Side-chain changes in a minibinder designed against a DinB family protein

The target was a DinB family protein from Bacillaceae, with the sequence: MTKTEIIQRYVRFNQWVQSLESLSDDEWLSPIKPGKWSIAEIIAHLTYWDRYFLKERYPKIKAGARLPRSIDVHVMNQRASLYAKNGVSKKEIIKEFLETRDLMIKAIHSRTEEELDATFYDRGYPDTLRKCLISFCEHDRHHKHQIEDSLQKTPEVEEMN

The starting design was a 63-residue minibinder: MSSSRRRLSPESRYDIRYFLRMFVTPSSFNRESDKRVDSDAELFAYLESADSDELLDVLDKAL

Modelled complex:
């Protein structure tokens, strides 16, 4: 995927998240399945991980860098869940997600195609910013499918629309 | 019918494994799974061999 194609996937996903404004409070706050997150918690989860990436990982990514271990998954997920359950509105959660994704898009724009392919090391394994961003698009798609299954919507094309 | 299994394309499997390698640790994996890994190397070997259902299960439980 080119830089432009990655940005286009982020823009399409943002448009889909905007469409969630039309959900009822019951749809937005109910767990997608027994024992699972609500849609509110999923969108907050994406926002909190994007903010973490932008603050703690993205500035360290350059040719030859050795990144430290990521924050504990359970710690971050708990923070996002508690935020989503603490009376914050659907409008505010979606707004914060979209603002954070605008910062992600600006960060992608600020890198050349060559810089996207510069090798760094994460947990001793070679990595690139391009591969990270593509994997984040797949993570977005995973949560989109979960949410649409919960709402009984037909999945769109398997590849990102 | 119970299972909502999703067959992943080779590209989606690669991207999901890549995502999981960034964030999942032996500690977090062992907390959520019947399986046990004692190192990053064992965890990554498991993820490399995992089928679509196993990868999605790890993803659902962790992220």
């Amino acid at each position: 995927m080119t830089k432009t194609e990655i940005i286009q996937r982020y823009v399409r996903f943002n448009q889909w998240v905007q469409s969630l404004e039309s959900l009822s409070d019951d749809e937005w706050l109910s767990p997608i399945k027994p024992g699972k997150w609500s849609i509110a918690e999923i969108i907050a989860h994406l926002t909190y991980w994007d903010r973490y990436f932008l603050k703690e990982r993205y500035p360290k990514i350059k040719a030859g860098a050795r990144l430290p271990r990521s924050i504990d998954v359970h710690v971050m997920n708990q923070r996002a869940s508690l935020y989503a359950k603490n009376g914050v509105s659907k409008k505010e959660i979606i707004k914060e997600f979209l603002e954070t994704r605008d910062l992600m898009i600006k960060a992608i724009h600020s890198r050349t195609e060559e810089e996207l392919d510069a090798t760094f090391y994460d947990r001793g394994y070679p990595d690139t910013l391009r591969k990270c961003l593509i994997s984040f698009c797949e993570h977005d798609r995973h949560h989109k499918h979960q949410i649409e299954d919960s709402l009984q919507k037909t999945p769109e094309v398997e590849e990102m629309n | 019918m119970s299972s909502s299994r999703r067959r992943l394309s080779p590209e989606s499997r690669y991207d999901i494994r890549y995502f999981l390698r960034m964030f999942v640790t032996p500690s977090s994996f062992n907390r959520e799974s019947d399986k046990r890994v004692d190192s990053d190397a064992e965890l990554f070997a498991y993820l490399e061999s995992a089928d679509s259902d196993e990868l999605l299960d790890v993803l659902d439980k962790a992220l």

The site was largely helical. It comprised an aromatic patch around target W49 and F136, a histidine cluster (H45, H139 and H143), the acidic E138, and loops bearing R69, V73 and R123. The binder laid its first helix against the aromatic patch and E138, its second beside target H74 and its third against the arginines, while its fourth led the C-terminus to the histidines. All structures and outcomes here came from prediction, and no affinity was measured.

The first step introduced L56H/A62L into the fourth helix, where L56 grazed target H142 and the A62 backbone hydrogen-bonded to target N77. The modelled interaction got stronger, and both mutations were carried forward. H56 remained marginal, whereas L62 kept the backbone bond and also rested against target V73. Added hydrophobic contact was a plausible cause, although the mutations were not tested separately and contacts also shifted along the first helix.

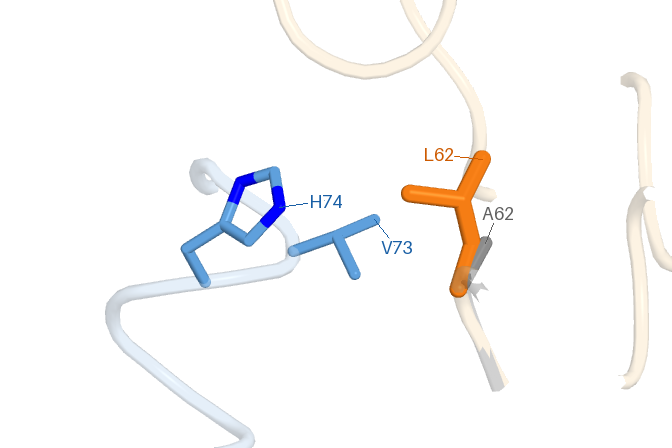
A62L beside target V73 and H74, with the old side chain in gray, the new one in orange and target residues in blue. In every panel, a dashed line is a polar contact in that particular model; only those that persist from model to model count as bonds in the text.

The second step, Y18H/F19M, replaced neighbouring rings in the first helix. Y18 lay against target D127 and K131, and F19 against target S135, F136 and H139. Predicted binding was essentially unchanged, so the pair was not kept. H18 hydrogen-bonded to target D127 and S135, while M19 retained the packing partners of phenylalanine but lost a backbone bond to S135. Gains and losses may have cancelled.

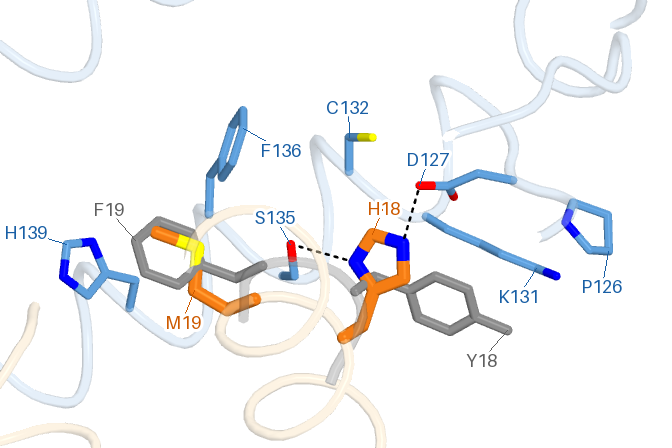
Y18H/F19M with target D127, K131, S135, F136 and H139.

In the third step, Y18V/S28A removed the same tyrosine from target D127 and K131, along with a second-helix serine that touched target V73. The variant was expected to bind about as well as the best design so far and was set aside. V18 met target K131, C132 and S135, and A28 only brushed target V73 and H74. Position 18 apparently did not require a ring.

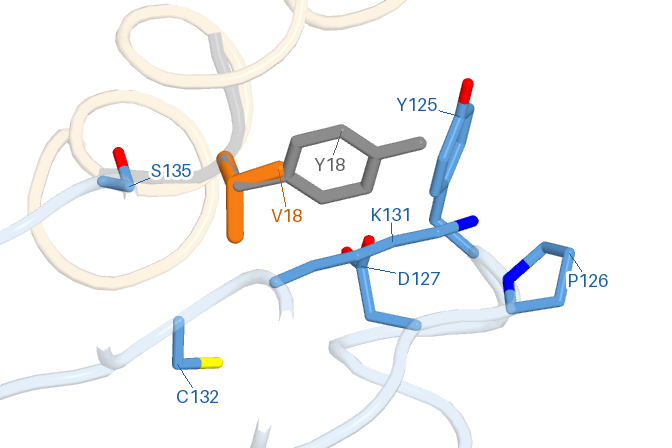
Y18V with target D127, K131, C132 and S135.

Next came E48A/D60Y. E48, in the third helix, scarcely reached target Y125, while D60, in the fourth, hydrogen-bonded to target H142 and Q146. The pair was predicted to weaken binding greatly and was discarded. A48 had no stable partner, and Y60 leaned on target K36 and Q146 without the former hydrogen bonds. Their loss seemed the likelier cause, though an effect of E48A could not be excluded.

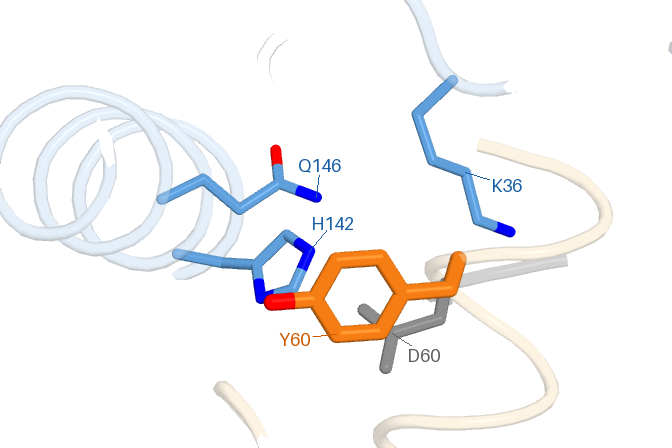
D60Y with target K36, H142 and Q146.

The fifth step was R13W/D40Y. R13 made no lasting contact with the target, whereas D40, in the third helix, formed salt bridges with target R69 and R123. This design was expected to be a far weaker binder and was dropped. It could not be placed reliably on the target, so its contacts were unknown. A carboxylate suits a position between arginines, and removing it may have cost an electrostatic anchor.

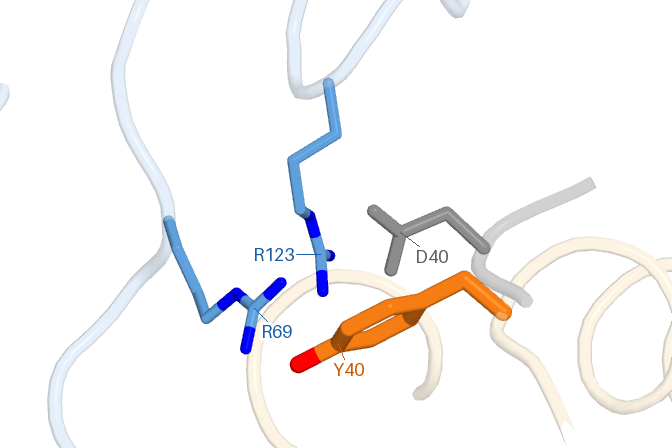
D40Y with target R69 and R123.

V24D/H56N followed. V24, in the loop after the first helix, bonded through its backbone to target R123, and H56 lightly touched target H142. The modelled interaction got much weaker, and neither mutation was retained. No dependable arrangement of the complex emerged. Aspartate might have disturbed the loop that presented the backbone to R123, but its effect was not separated from that of H56N.

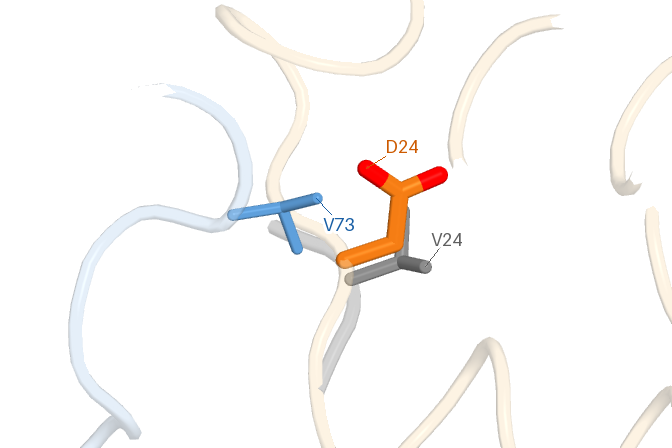
V24D near target V73.

The seventh step placed E11Y/I16L in the first helix, where E11 skimmed target R9 and I16 sat against target E138 and H139. The variant was predicted to bind worse and was not kept. Y11 found no steady partner and L16 reached only E138, while binder F23 lost contact with target F53. Leucine branches farther from the backbone than isoleucine, which may have altered how the helix was seated.

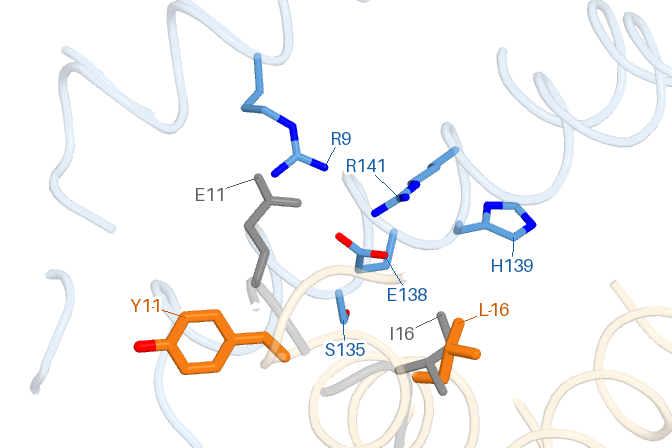
E11Y/I16L with target R9, E138, H139 and R141.

In the eighth step, F23L/D40G changed the ring nestled among target W49, Y52, F53 and F136, together with the aspartate paired with target R69 and R123. Predicted binding weakened sharply, and the best design so far stood. The variant had no trustworthy placement. Leucine would probably fill the aromatic patch less fully, while glycine lacks a charge and tends to destabilize helices, so either could have been responsible.

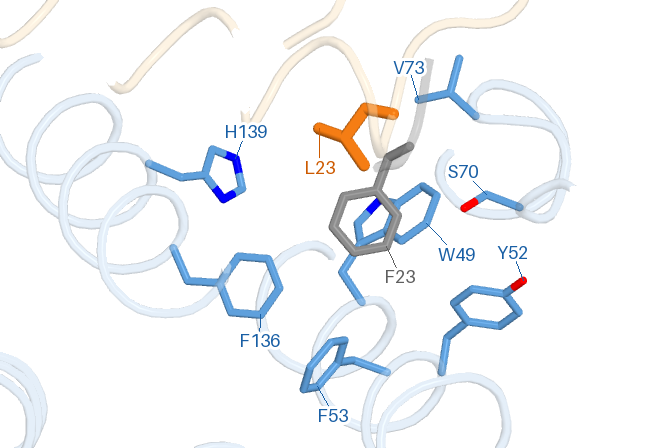
F23L with target W49, Y52, F53 and F136.

The ninth step combined V24A/E32K. The V24 backbone bonded to target R123, and E32, in the second helix, hydrogen-bonded to target H74. The result was expected to be a much weaker binder and was rejected. A24 preserved the backbone bond, but K32 had no stable contact, and several first-helix contacts disappeared. The bond to R123 was evidently not enough, and the bulk of valine, the charge at position 32, or both may have mattered.

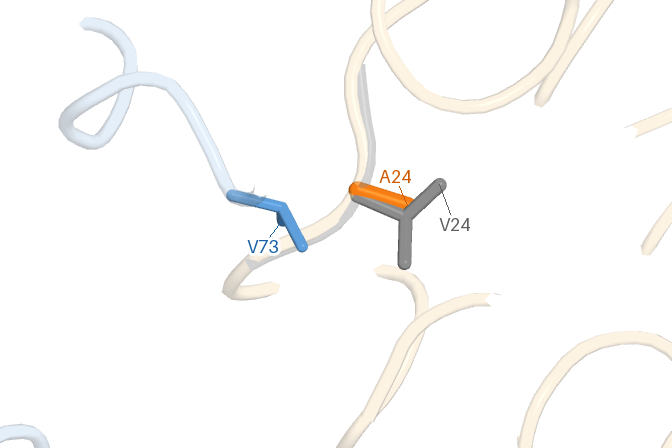
V24A near target V73.

E32F/L63Q then altered the same partner of target H74 and the binder's terminal residue. L63 packed against target H45, W49 and V73, with its backbone hydrogen-bonded to target H45, H139 and H143. These mutations were predicted to weaken binding severely and were abandoned. F32 made no lasting contact, and Q63 lay against target W37, having left the histidines. A hydrophobic side chain may have been needed to hold the terminal backbone in that cluster.

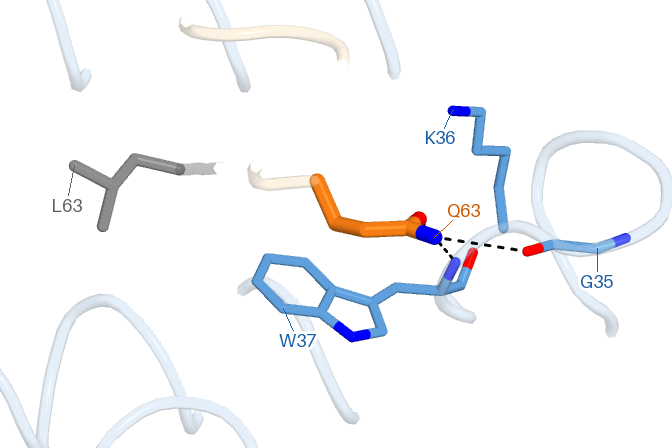
L63Q with target G35, K36 and W37, the old binder superimposed on the new pose.

The eleventh step, Y14K/L59D, exchanged a first-helix tyrosine that contacted target M1 and I134 and a fourth-helix leucine that rested on target H142. The design was predicted to bind far worse and went no further. Its position on the target was too uncertain to assign contacts. Both mutations put charges where uncharged side chains had packed, and the cost of partly burying either offered one explanation.

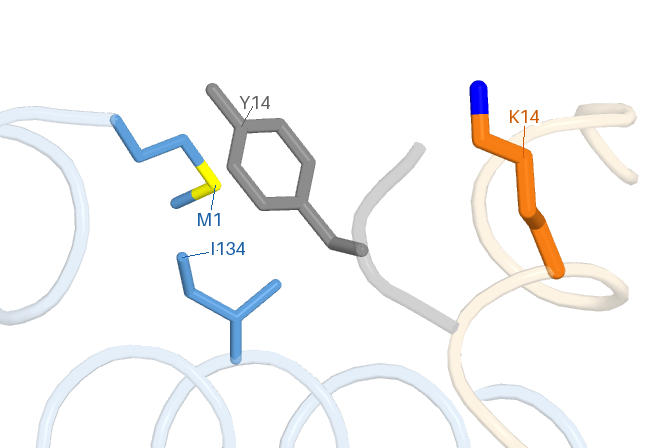
Y14K with target M1 and I134, the variant superimposed on the earlier design's pose.

The twelfth step made V24I/F44E around target R123, which bonded to the V24 backbone and, with target Y125, supported F44 of the third helix. The modelled interaction became far weaker, so the pair was discarded. No reliable binding geometry was found. Although glutamate could in principle pair with arginine, the flat face of phenylalanine may have suited this surface better. An intolerance of change at position 24 was also possible.

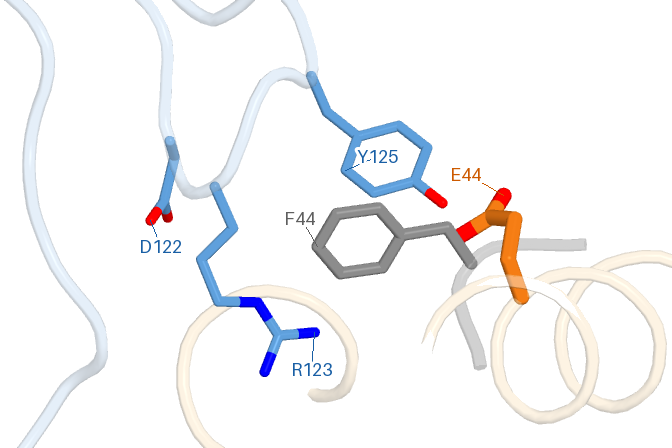
F44E with target D122, R123 and Y125.

With F19P/D40Y, the thirteenth step revisited the ring on target S135, F136 and H139 and the salt bridges to target R69 and R123. A much weaker binder was predicted, and it was not adopted. The complex again could not be modelled with confidence. Proline probably disrupted the first helix, and the missing carboxylate may have compounded the damage.

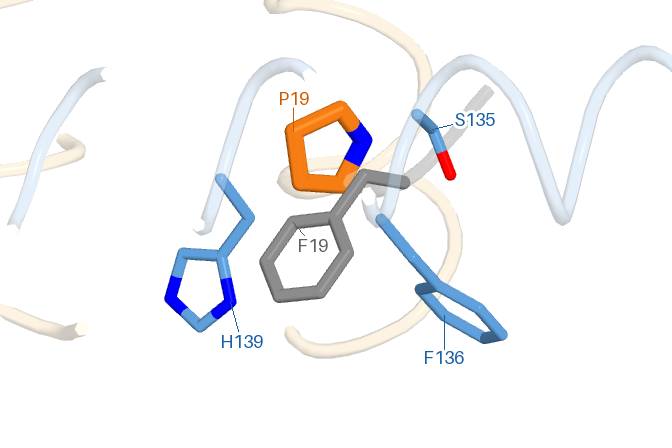
F19P with target S135, F136 and H139.

The fourteenth step introduced Y14E/L63M. Y14 lay on target M1 and I134, and L63 on target H45, W49 and V73. This design was predicted to bind better and became the best design so far. E14 had no stable contact, while M63 kept both the packing partners of leucine and the backbone bonds to the histidine cluster. Flexible methionine may have fitted more comfortably, but the contacts did not explain the gain. That Y14 was dispensable here cast suspicion on L59D in the eleventh step.

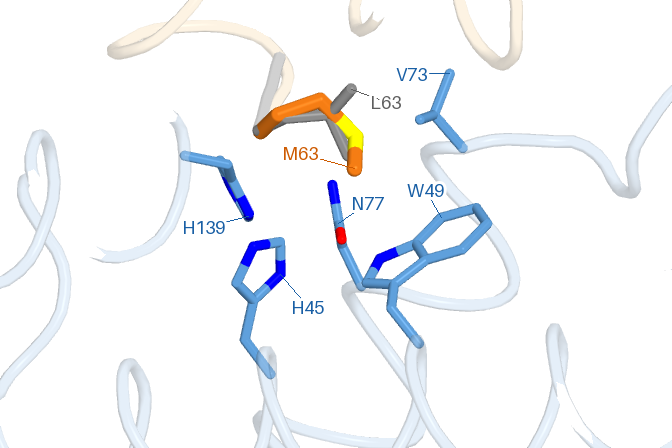
L63M with target H45, W49, V73, N77 and H139.

Y18V/L43F was made on this new background, in which Y18 touched target D127 and hydrogen-bonded to target K131, and L43, in the third helix, had no steady target partner. The pair was predicted to strengthen binding, and both mutations were kept. V18 packed against target K131 and S135, while F43 stayed off the interface. Binder M22 gained a backbone bond to target S70, and binder F23 gained contact with target Y52. Since Y18V/S28A had been neutral, F43 may have helped by adjusting the binder's own packing, although the backgrounds differed.

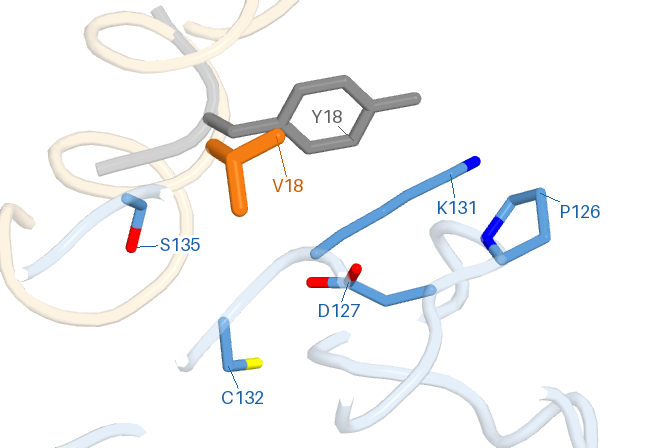
Y18V with target P126, D127, K131, C132 and S135.

The sixteenth step was R6Y/D15A. R6, in the N-terminal loop, had no persistent contact in this design, and D15 sat against the similarly charged target E138. The modelled interaction held level, and the pair was left out. Y6 hydrogen-bonded to E138 and lay along target R141, H142 and H145, while A15 touched E138 without the charge conflict. Why these apparently favorable changes brought no gain was unclear.

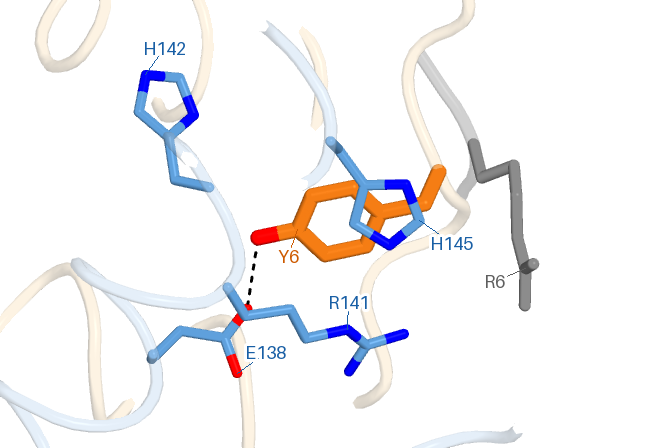
R6Y with target E138, R141, H142 and H145.

In the seventeenth step, S4G/S12E replaced a loop serine that just reached target D149 and a first-helix serine hydrogen-bonded to target E138. Binding was predicted to stay much the same, leaving the best design so far in place. G4 had no steady contact, and E12 formed a salt bridge with target R141 but also lay close to E138. The new attraction may have been offset by repulsion and the lost hydrogen bond.

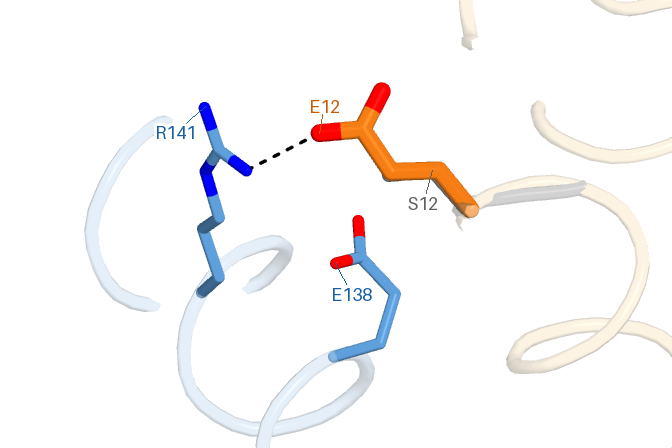
S12E with target E138 and R141.

The best design overall carried Y14E/Y18V/L43F/L56H/A62L/L63M, had a confidently modelled interface and was predicted to bind far better than the start. Its sequence was: MSSSRRRLSPESREDIRVFLRMFVTPSSFNRESDKRVDSDAEFFAYLESADSDELHDVLDKLM

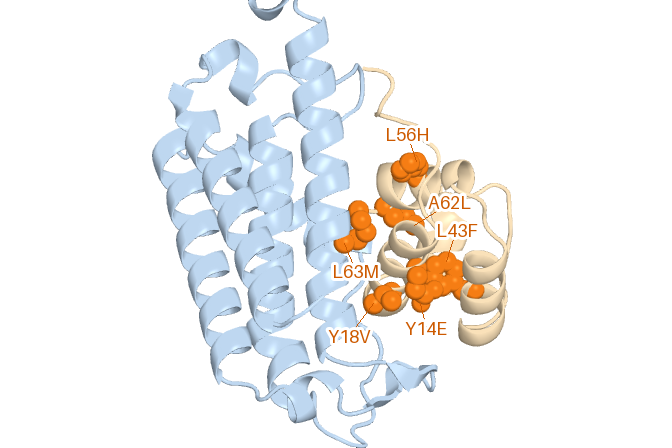
The final complex, with the target in pale blue, the binder in pale orange and side chains differing from the start as orange spheres.

Taken together, the predictions favored large hydrophobic side chains at binder positions 19, 22 and 23 against the target's aromatic patch, an aspartate at 40 between target R69 and R123, and a ring at 44 against target R123 and Y125. Near the C-terminus they favored binder L59 on target H142, binder D60 beside target K36 and Q146, and binder L62 on target V73. Methionine or leucine suited position 63, where the backbone engaged the target's histidines. Binder I16 and V24 appeared best left alone, whereas positions 4, 6, 12, 15 and 18 accepted other residues.

The predictions disfavored designs that removed the carboxylate at binder position 40 or 60, replaced E32, shrank F23, put proline in the first helix, or placed polar or charged side chains at 44, 59 or 63. Because every step changed a pair of residues, each of these preferences remained an inference.